# Minibinder variants against a GNAT family N-acetyltransferase

Target sequence: MSVVPRPAPLSDSVSPASDSHAPAASPNVHVRPAAVADAAWLASVSQASFVRHLHDYLTSAQPGVGRFWEVVLEHPASFPGRCFLVAETDEGERLGFADLTLVDPGLAHLSYICVVRAARGRGVARALLRAYLDRHPGVRGMRLDVFADNAPARALYDRLGFTIESTSTWWVTDVAPDRSAASAGVRFDGLHAARAWFETYGFGELTAVVGDSDVRFGRPSARVLRCFDVATLRQPAVVAAVLREFPEIDRVLVMASGDAPPPCALGDLRAVNHSLRMSTPEIRTRLELT

Starting binder: MLTYEEVKKYKKEVEELIAEVRKEMGIEADKTGGFGGAGAMGNPDDQKPYLELQKILNALFKIKRALEKQEKEYEEAMEE

All structures and effects on binding described here are computed predictions, not measurements.

## Round 1: G34F and Y50D

G34F replaces a binder loop glycine that grazes target M1 and S2, while Y50D replaces a helix 2 tyrosine resting against target R216. Together they are a large predicted setback for binding, and the starting design remains the baseline.

The variant cannot be placed reliably on the target. Crowding in the loop or loss of the ring against the arginine could be responsible.

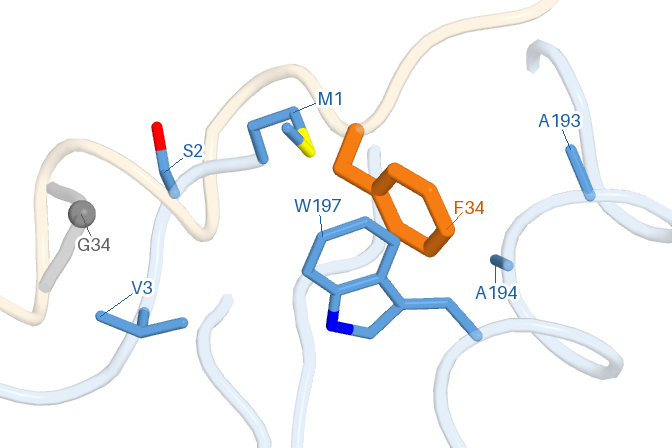
G34F overlaid on the earlier pose, with the old residue gray, the new one orange and target residues, including M1, S2 and W197, blue. The close-ups each come from a single predicted structure, whose polar contacts are dashed; the text counts only contacts that most of the models share.

## Round 2: A38Y

A38Y enlarges a loop alanine that has no lasting target contact. Modelling places it about level with the baseline, so it is not kept.

The tyrosine lies against target T101, V103 and H109. The binder shifts, and its loop backbone gains hydrogen bonds to target E205 and R82. These extra contacts bring no evident benefit.

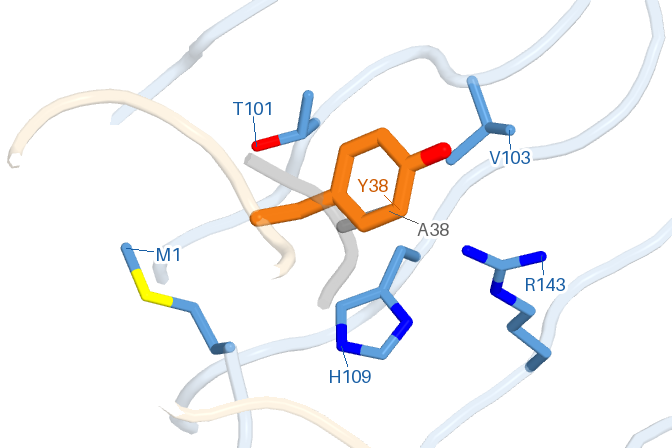
A38Y beside target T101, V103 and H109.

## Round 3: G33H and L57K

G33H changes a loop glycine that brushes target S2, and L57K changes a helix 2 leucine with no steady partner. The pair is predicted to enhance affinity and becomes the baseline.

In a shifted pose, K57 forms a salt bridge with target D214, while binder R22 loses its own. H33 only skims target E205 and R216. A lysine facing an acidic patch is the likelier explanation, though neither swap is tested alone.

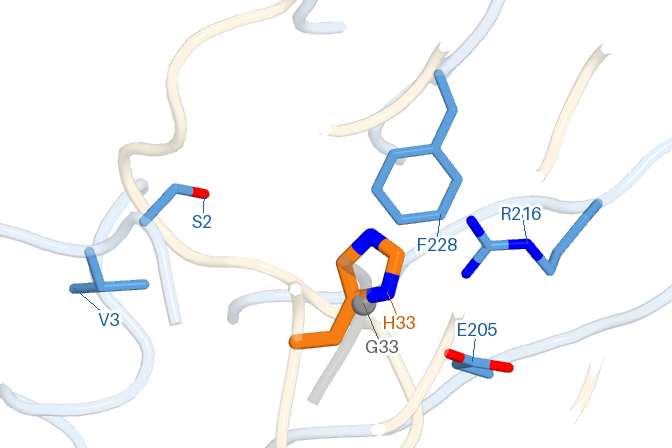
G33H near target S2, E205 and R216.

## Round 4: N58E

N58E alters a helix 2 asparagine that touches target S213 and hydrogen-bonds to the backbone of D214. The swap is a predicted improvement and is carried forward.

The glutamate both contacts and hydrogen-bonds to S213, and the backbone of binder G34 gains a bond to target R82. With target aspartates on either side of S213, longer reach seems a more plausible benefit than negative charge.

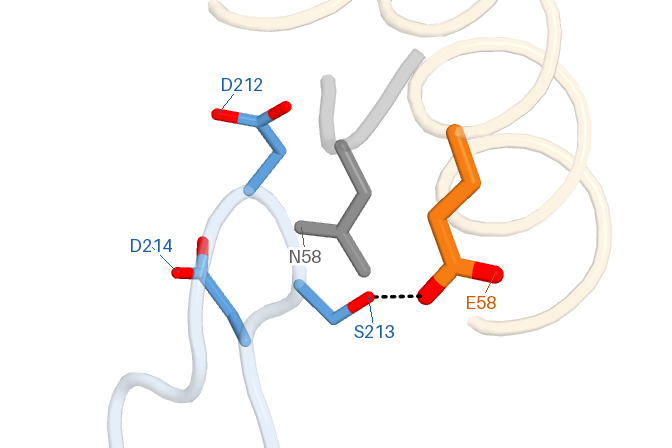
N58E beside target D212, S213 and D214.

## Round 5: H33S and Q54N

H33S shrinks the loop histidine, which by now hydrogen-bonds to target E205. Q54N shortens a helix 2 glutamine bonded to the backbone of target D214. The prediction puts this pair above the baseline, and both swaps stay.

N54 keeps the backbone bond, nestles against D214 and adds a hydrogen bond to target S213, whereas S33 makes little contact. The pose shifts, bringing binder M25 against D214, the A29 backbone to target R216 and F35 against target F68. The shorter side chains may let the binder seat more closely.

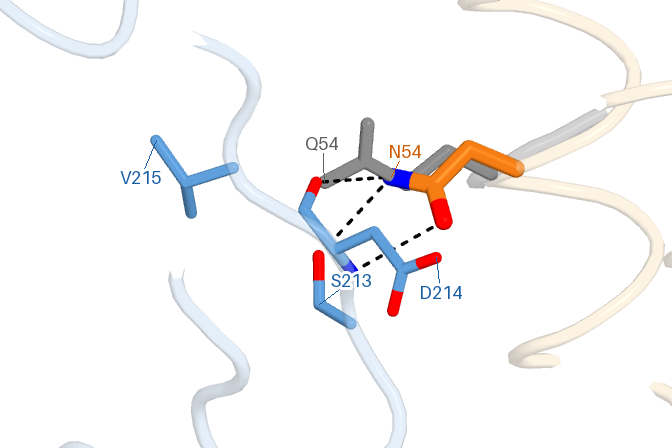
Q54N beside target S213, D214 and V215.

## Round 6: A38G and F61Y

A38G removes a loop methyl group now touching target H109, and F61Y adds a hydroxyl to a helix 2 ring lying on target D212. The pair is expected to roughly preserve affinity and is not adopted.

G38 only grazes target T101, while Y61 keeps the D212 contact. Neither the methyl nor the hydroxyl appears to matter much.

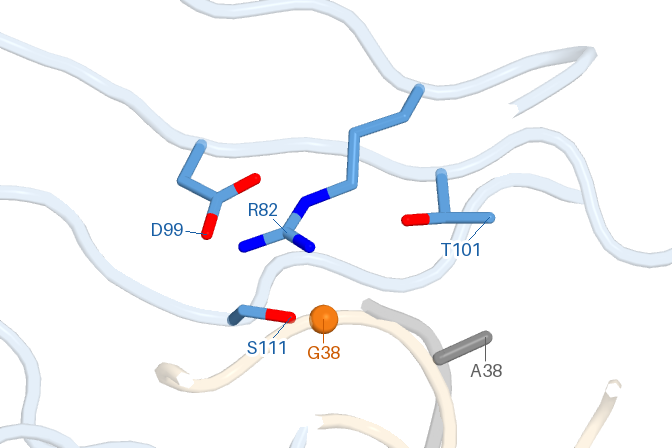
A38G near target R82, T101 and S111, with the old binder overlaid on the new pose.

## Round 7: A29W, G37S and G39D

A29W changes a helix 1 alanine whose backbone bonds to target R216. In the loop, G37S changes a glycine whose backbone bonds to target S111, and G39D one with no steady contact. The combination is a predicted setback and is dropped.

W29 lies against target E205, R216 and F228, but neither new loop residue finds a partner. The binder shifts, losing the hydrogen bond from T32 to target R216 and the contact of M25 with target D214. The bulky tryptophan may displace helix 1, or the loop may need its flexible glycines.

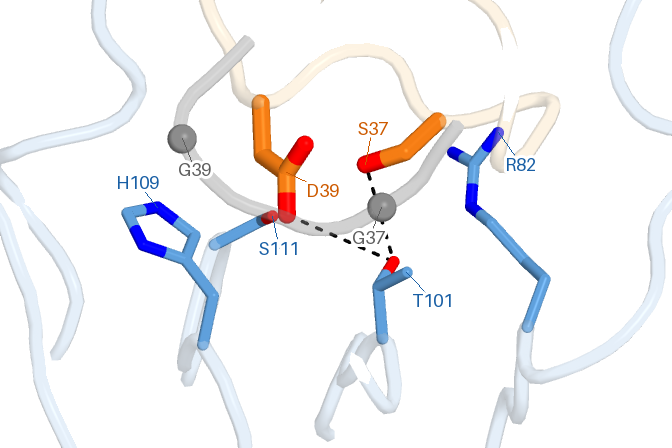
G39D and G37S near target R82, H109 and S111, with the old binder overlaid on the new pose.

## Round 8: A38L

A38L puts a larger aliphatic side chain where the loop alanine meets target H109. Its computed binding is about level with the baseline, which stays unchanged.

Leucine also rests on H109, and the backbone of binder F35 loses its bond to target R82. Position 38 seems to tolerate a wide range of sizes.

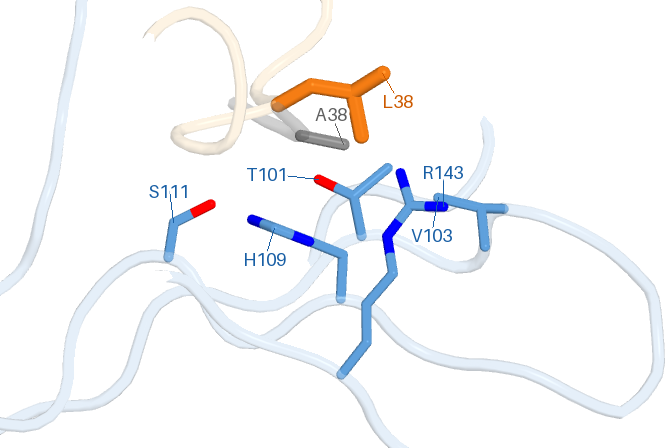
A38L beside target T101, V103 and H109.

## Round 9: G37S and G42I

G37S again replaces the loop glycine bonded to target S111, this time with G42I, at a loop glycine skimming target S168, R226 and M255. Predicted affinity is largely preserved, and neither swap is kept.

The pose shifts and the I42 backbone bonds to R226, while loop contacts with target S111, R82 and H109 disappear. Gains and losses may cancel. G37S now looks a less likely sole cause of the round 7 setback.

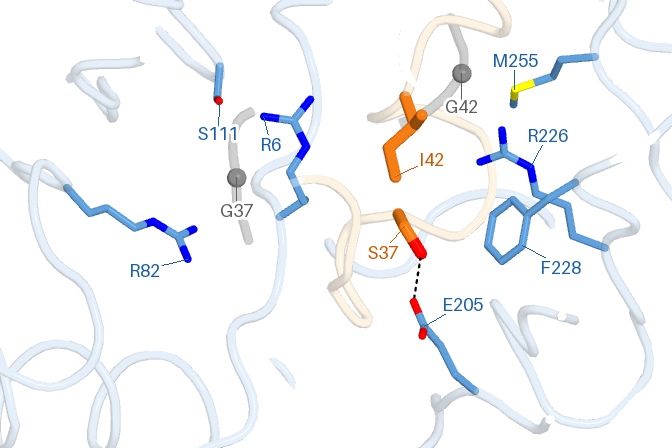
G42I and G37S with target S111, R226 and M255.

## Round 10: M25F

M25F replaces the helix 1 methionine lying against target D214. This single swap is a large predicted setback, so methionine stays.

F25 finds no stable contact, and binder K57 loses its hydrogen bond to the backbone of target D212. New bonds to target R226 and S166 do not compensate. A flexible chain probably fits beside D214 where a rigid ring cannot, although the contacts hardly explain so large a drop.

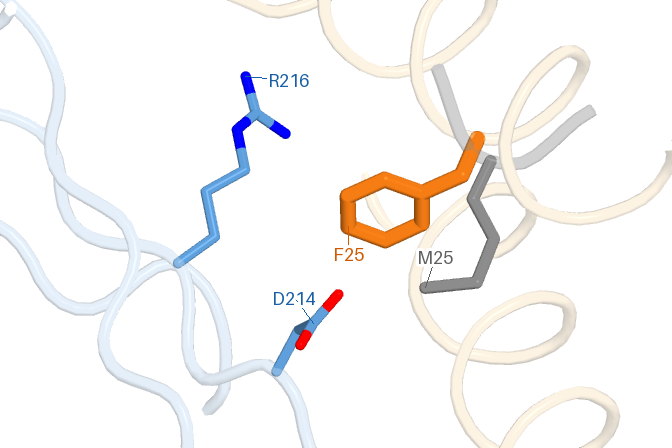
M25F near target D214 and R216.

## Round 11: S33A, N43G and Q47S

S33A and N43G trim loop residues, the first barely reaching target E205 and R216, the second touching target R277. Q47S shortens a helix 2 glutamine that bonds to R216 and rests on target F228. Modelling places the trio below the baseline, and it is set aside.

All three new residues make only glancing contact, and the shifted pose separates binder F35 from target R82, G204 and E205. Lost reach at 43 or 47 is a plausible cause.

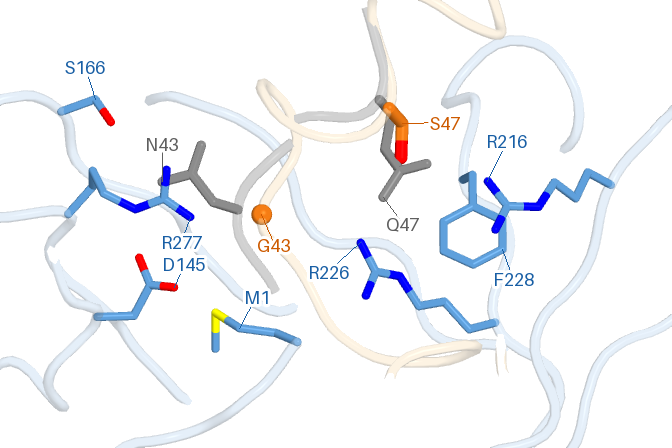
N43G and Q47S with target R216, F228 and R277.

## Round 12: Q47Y and K57L

Both swaps lie in helix 2. Q47Y replaces the glutamine contacting target R216 and F228, and K57L the lysine that pairs with target D214 and bonds to the D212 backbone. They are predicted to reduce affinity and are not kept.

Y47 retains F228 but loses the R216 bond, and L57 scarcely reaches D212. Binder M25 and N54 also lose contacts along that stretch. Hydrophobic bulk appears to be a poor substitute for these polar links.

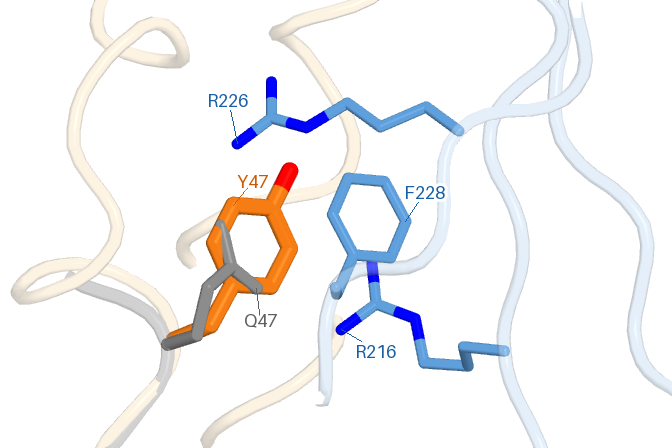
Q47Y beside target R216, R226 and F228.

## Round 13: M25D and D45T

M25D puts an acid where the helix 1 methionine touches target D214. D45T changes a helix 2 aspartate that brushes target S166 and S257. The result is a severe predicted setback, leaving the baseline in place.

No dependable pose emerges. Repulsion between D25 and target D214 is a reasonable suspicion, given this position's sensitivity in round 10, but D45T may contribute.

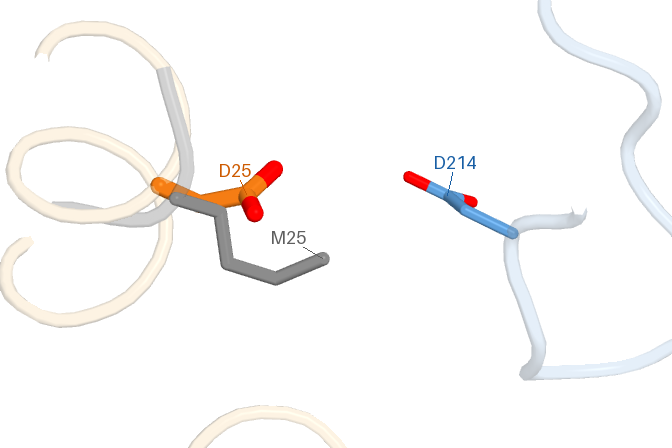
M25D near target D214, with the variant overlaid on the earlier pose.

## Round 14: D46F and E58I

In helix 2, D46F removes an aspartate that forms salt bridges with target R143 and R277, despite lying close to target D145. E58I replaces the glutamate touching target D212 and bonded to S213. The pair falls below the baseline in predicted binding and is discarded.

F46 settles against target V103 and H109, while I58 still touches D212 and S213. The binder moves, and its F35 loses target F68, R82 and W197. The missing salt bridges are the likeliest cost.

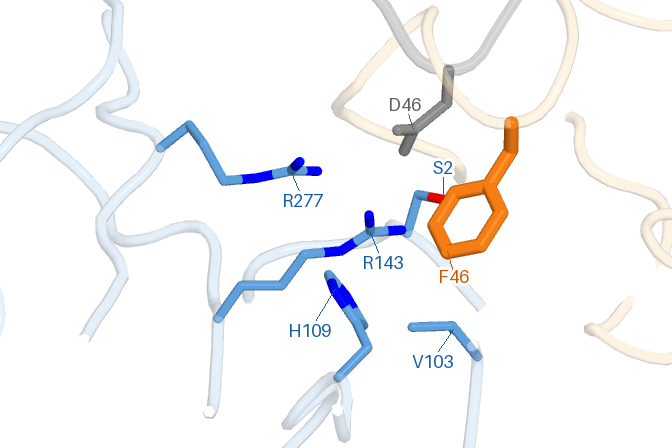
D46F with target V103, H109, R143 and R277.

## Round 15: E58F

E58F changes only the helix 2 glutamate that meets target D212 and S213. It is predicted to leave affinity about the same, so the baseline holds.

F58 rests on D212 without the S213 hydrogen bond, and binder M25 and N54 lose some contacts. Neither that bond nor the charge seems essential, which points further toward D46F in round 14.

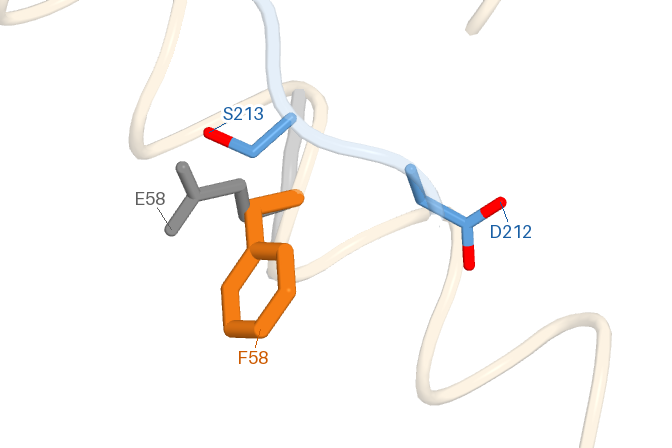
E58F beside target D212 and S213.

## Round 16: F35M, A38Y and E58M

F35M replaces a loop phenylalanine that contacts target F68, W197, F203, G204 and E205, with its backbone bonded to R82. A38Y changes the loop alanine on target H109, and E58M the helix 2 glutamate on target D212 and S213. Together they are a predicted improvement, and all three are kept.

M35 retains W197, F203 and G204, Y38 spans target V103 and H109, and M58 lies along D212 and S213. Binder S33 gains a hydrogen bond to E205. Flexible methionines may adapt well to these surfaces, but no single swap can take the credit.

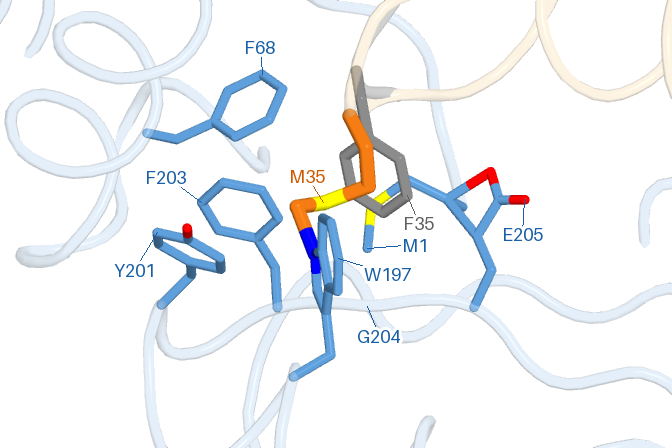
F35M with target F68, W197, F203 and G204.

## What the predictions favor

The round 16 design is the best overall, with predicted binding far above the start. It carries G33S, F35M, A38Y, Q54N, L57K and N58M.

Final binder: MLTYEEVKKYKKEVEELIAEVRKEMGIEADKTSGMGGYGAMGNPDDQKPYLELNKIKMALFKIKRALEKQEKEYEEAMEE

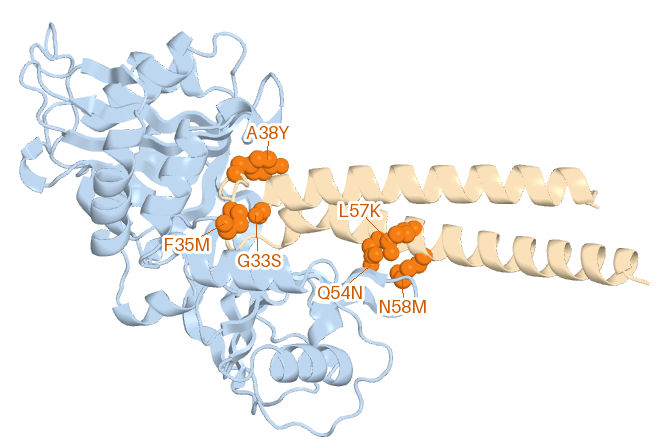
The final complex, with the target pale blue, the binder pale orange and side chains that differ from the start as orange spheres.

The predictions favor a binder that covers the target's acidic D212 to D214 stretch with positive charges at 57 and 65, a short amide at 54, methionine at 25 and an aromatic ring at 61. Position 58 accepts glutamate, phenylalanine or methionine.

The target's arginines also need partners: binder D46 pairs with R143 and R277, while T32, Q47 and Y50 surround R216. Nonpolar contact comes from position 35 against target W197 and F203, and from P44 against target M255 and A256. Position 38 is permissive.

The clearest swap to avoid is M25F. Combined swaps also argue against an acid at 25 or 50, bulk at 29 or 34, trimming 43 and 47, and hydrophobic replacements for D46, Q47 or K57.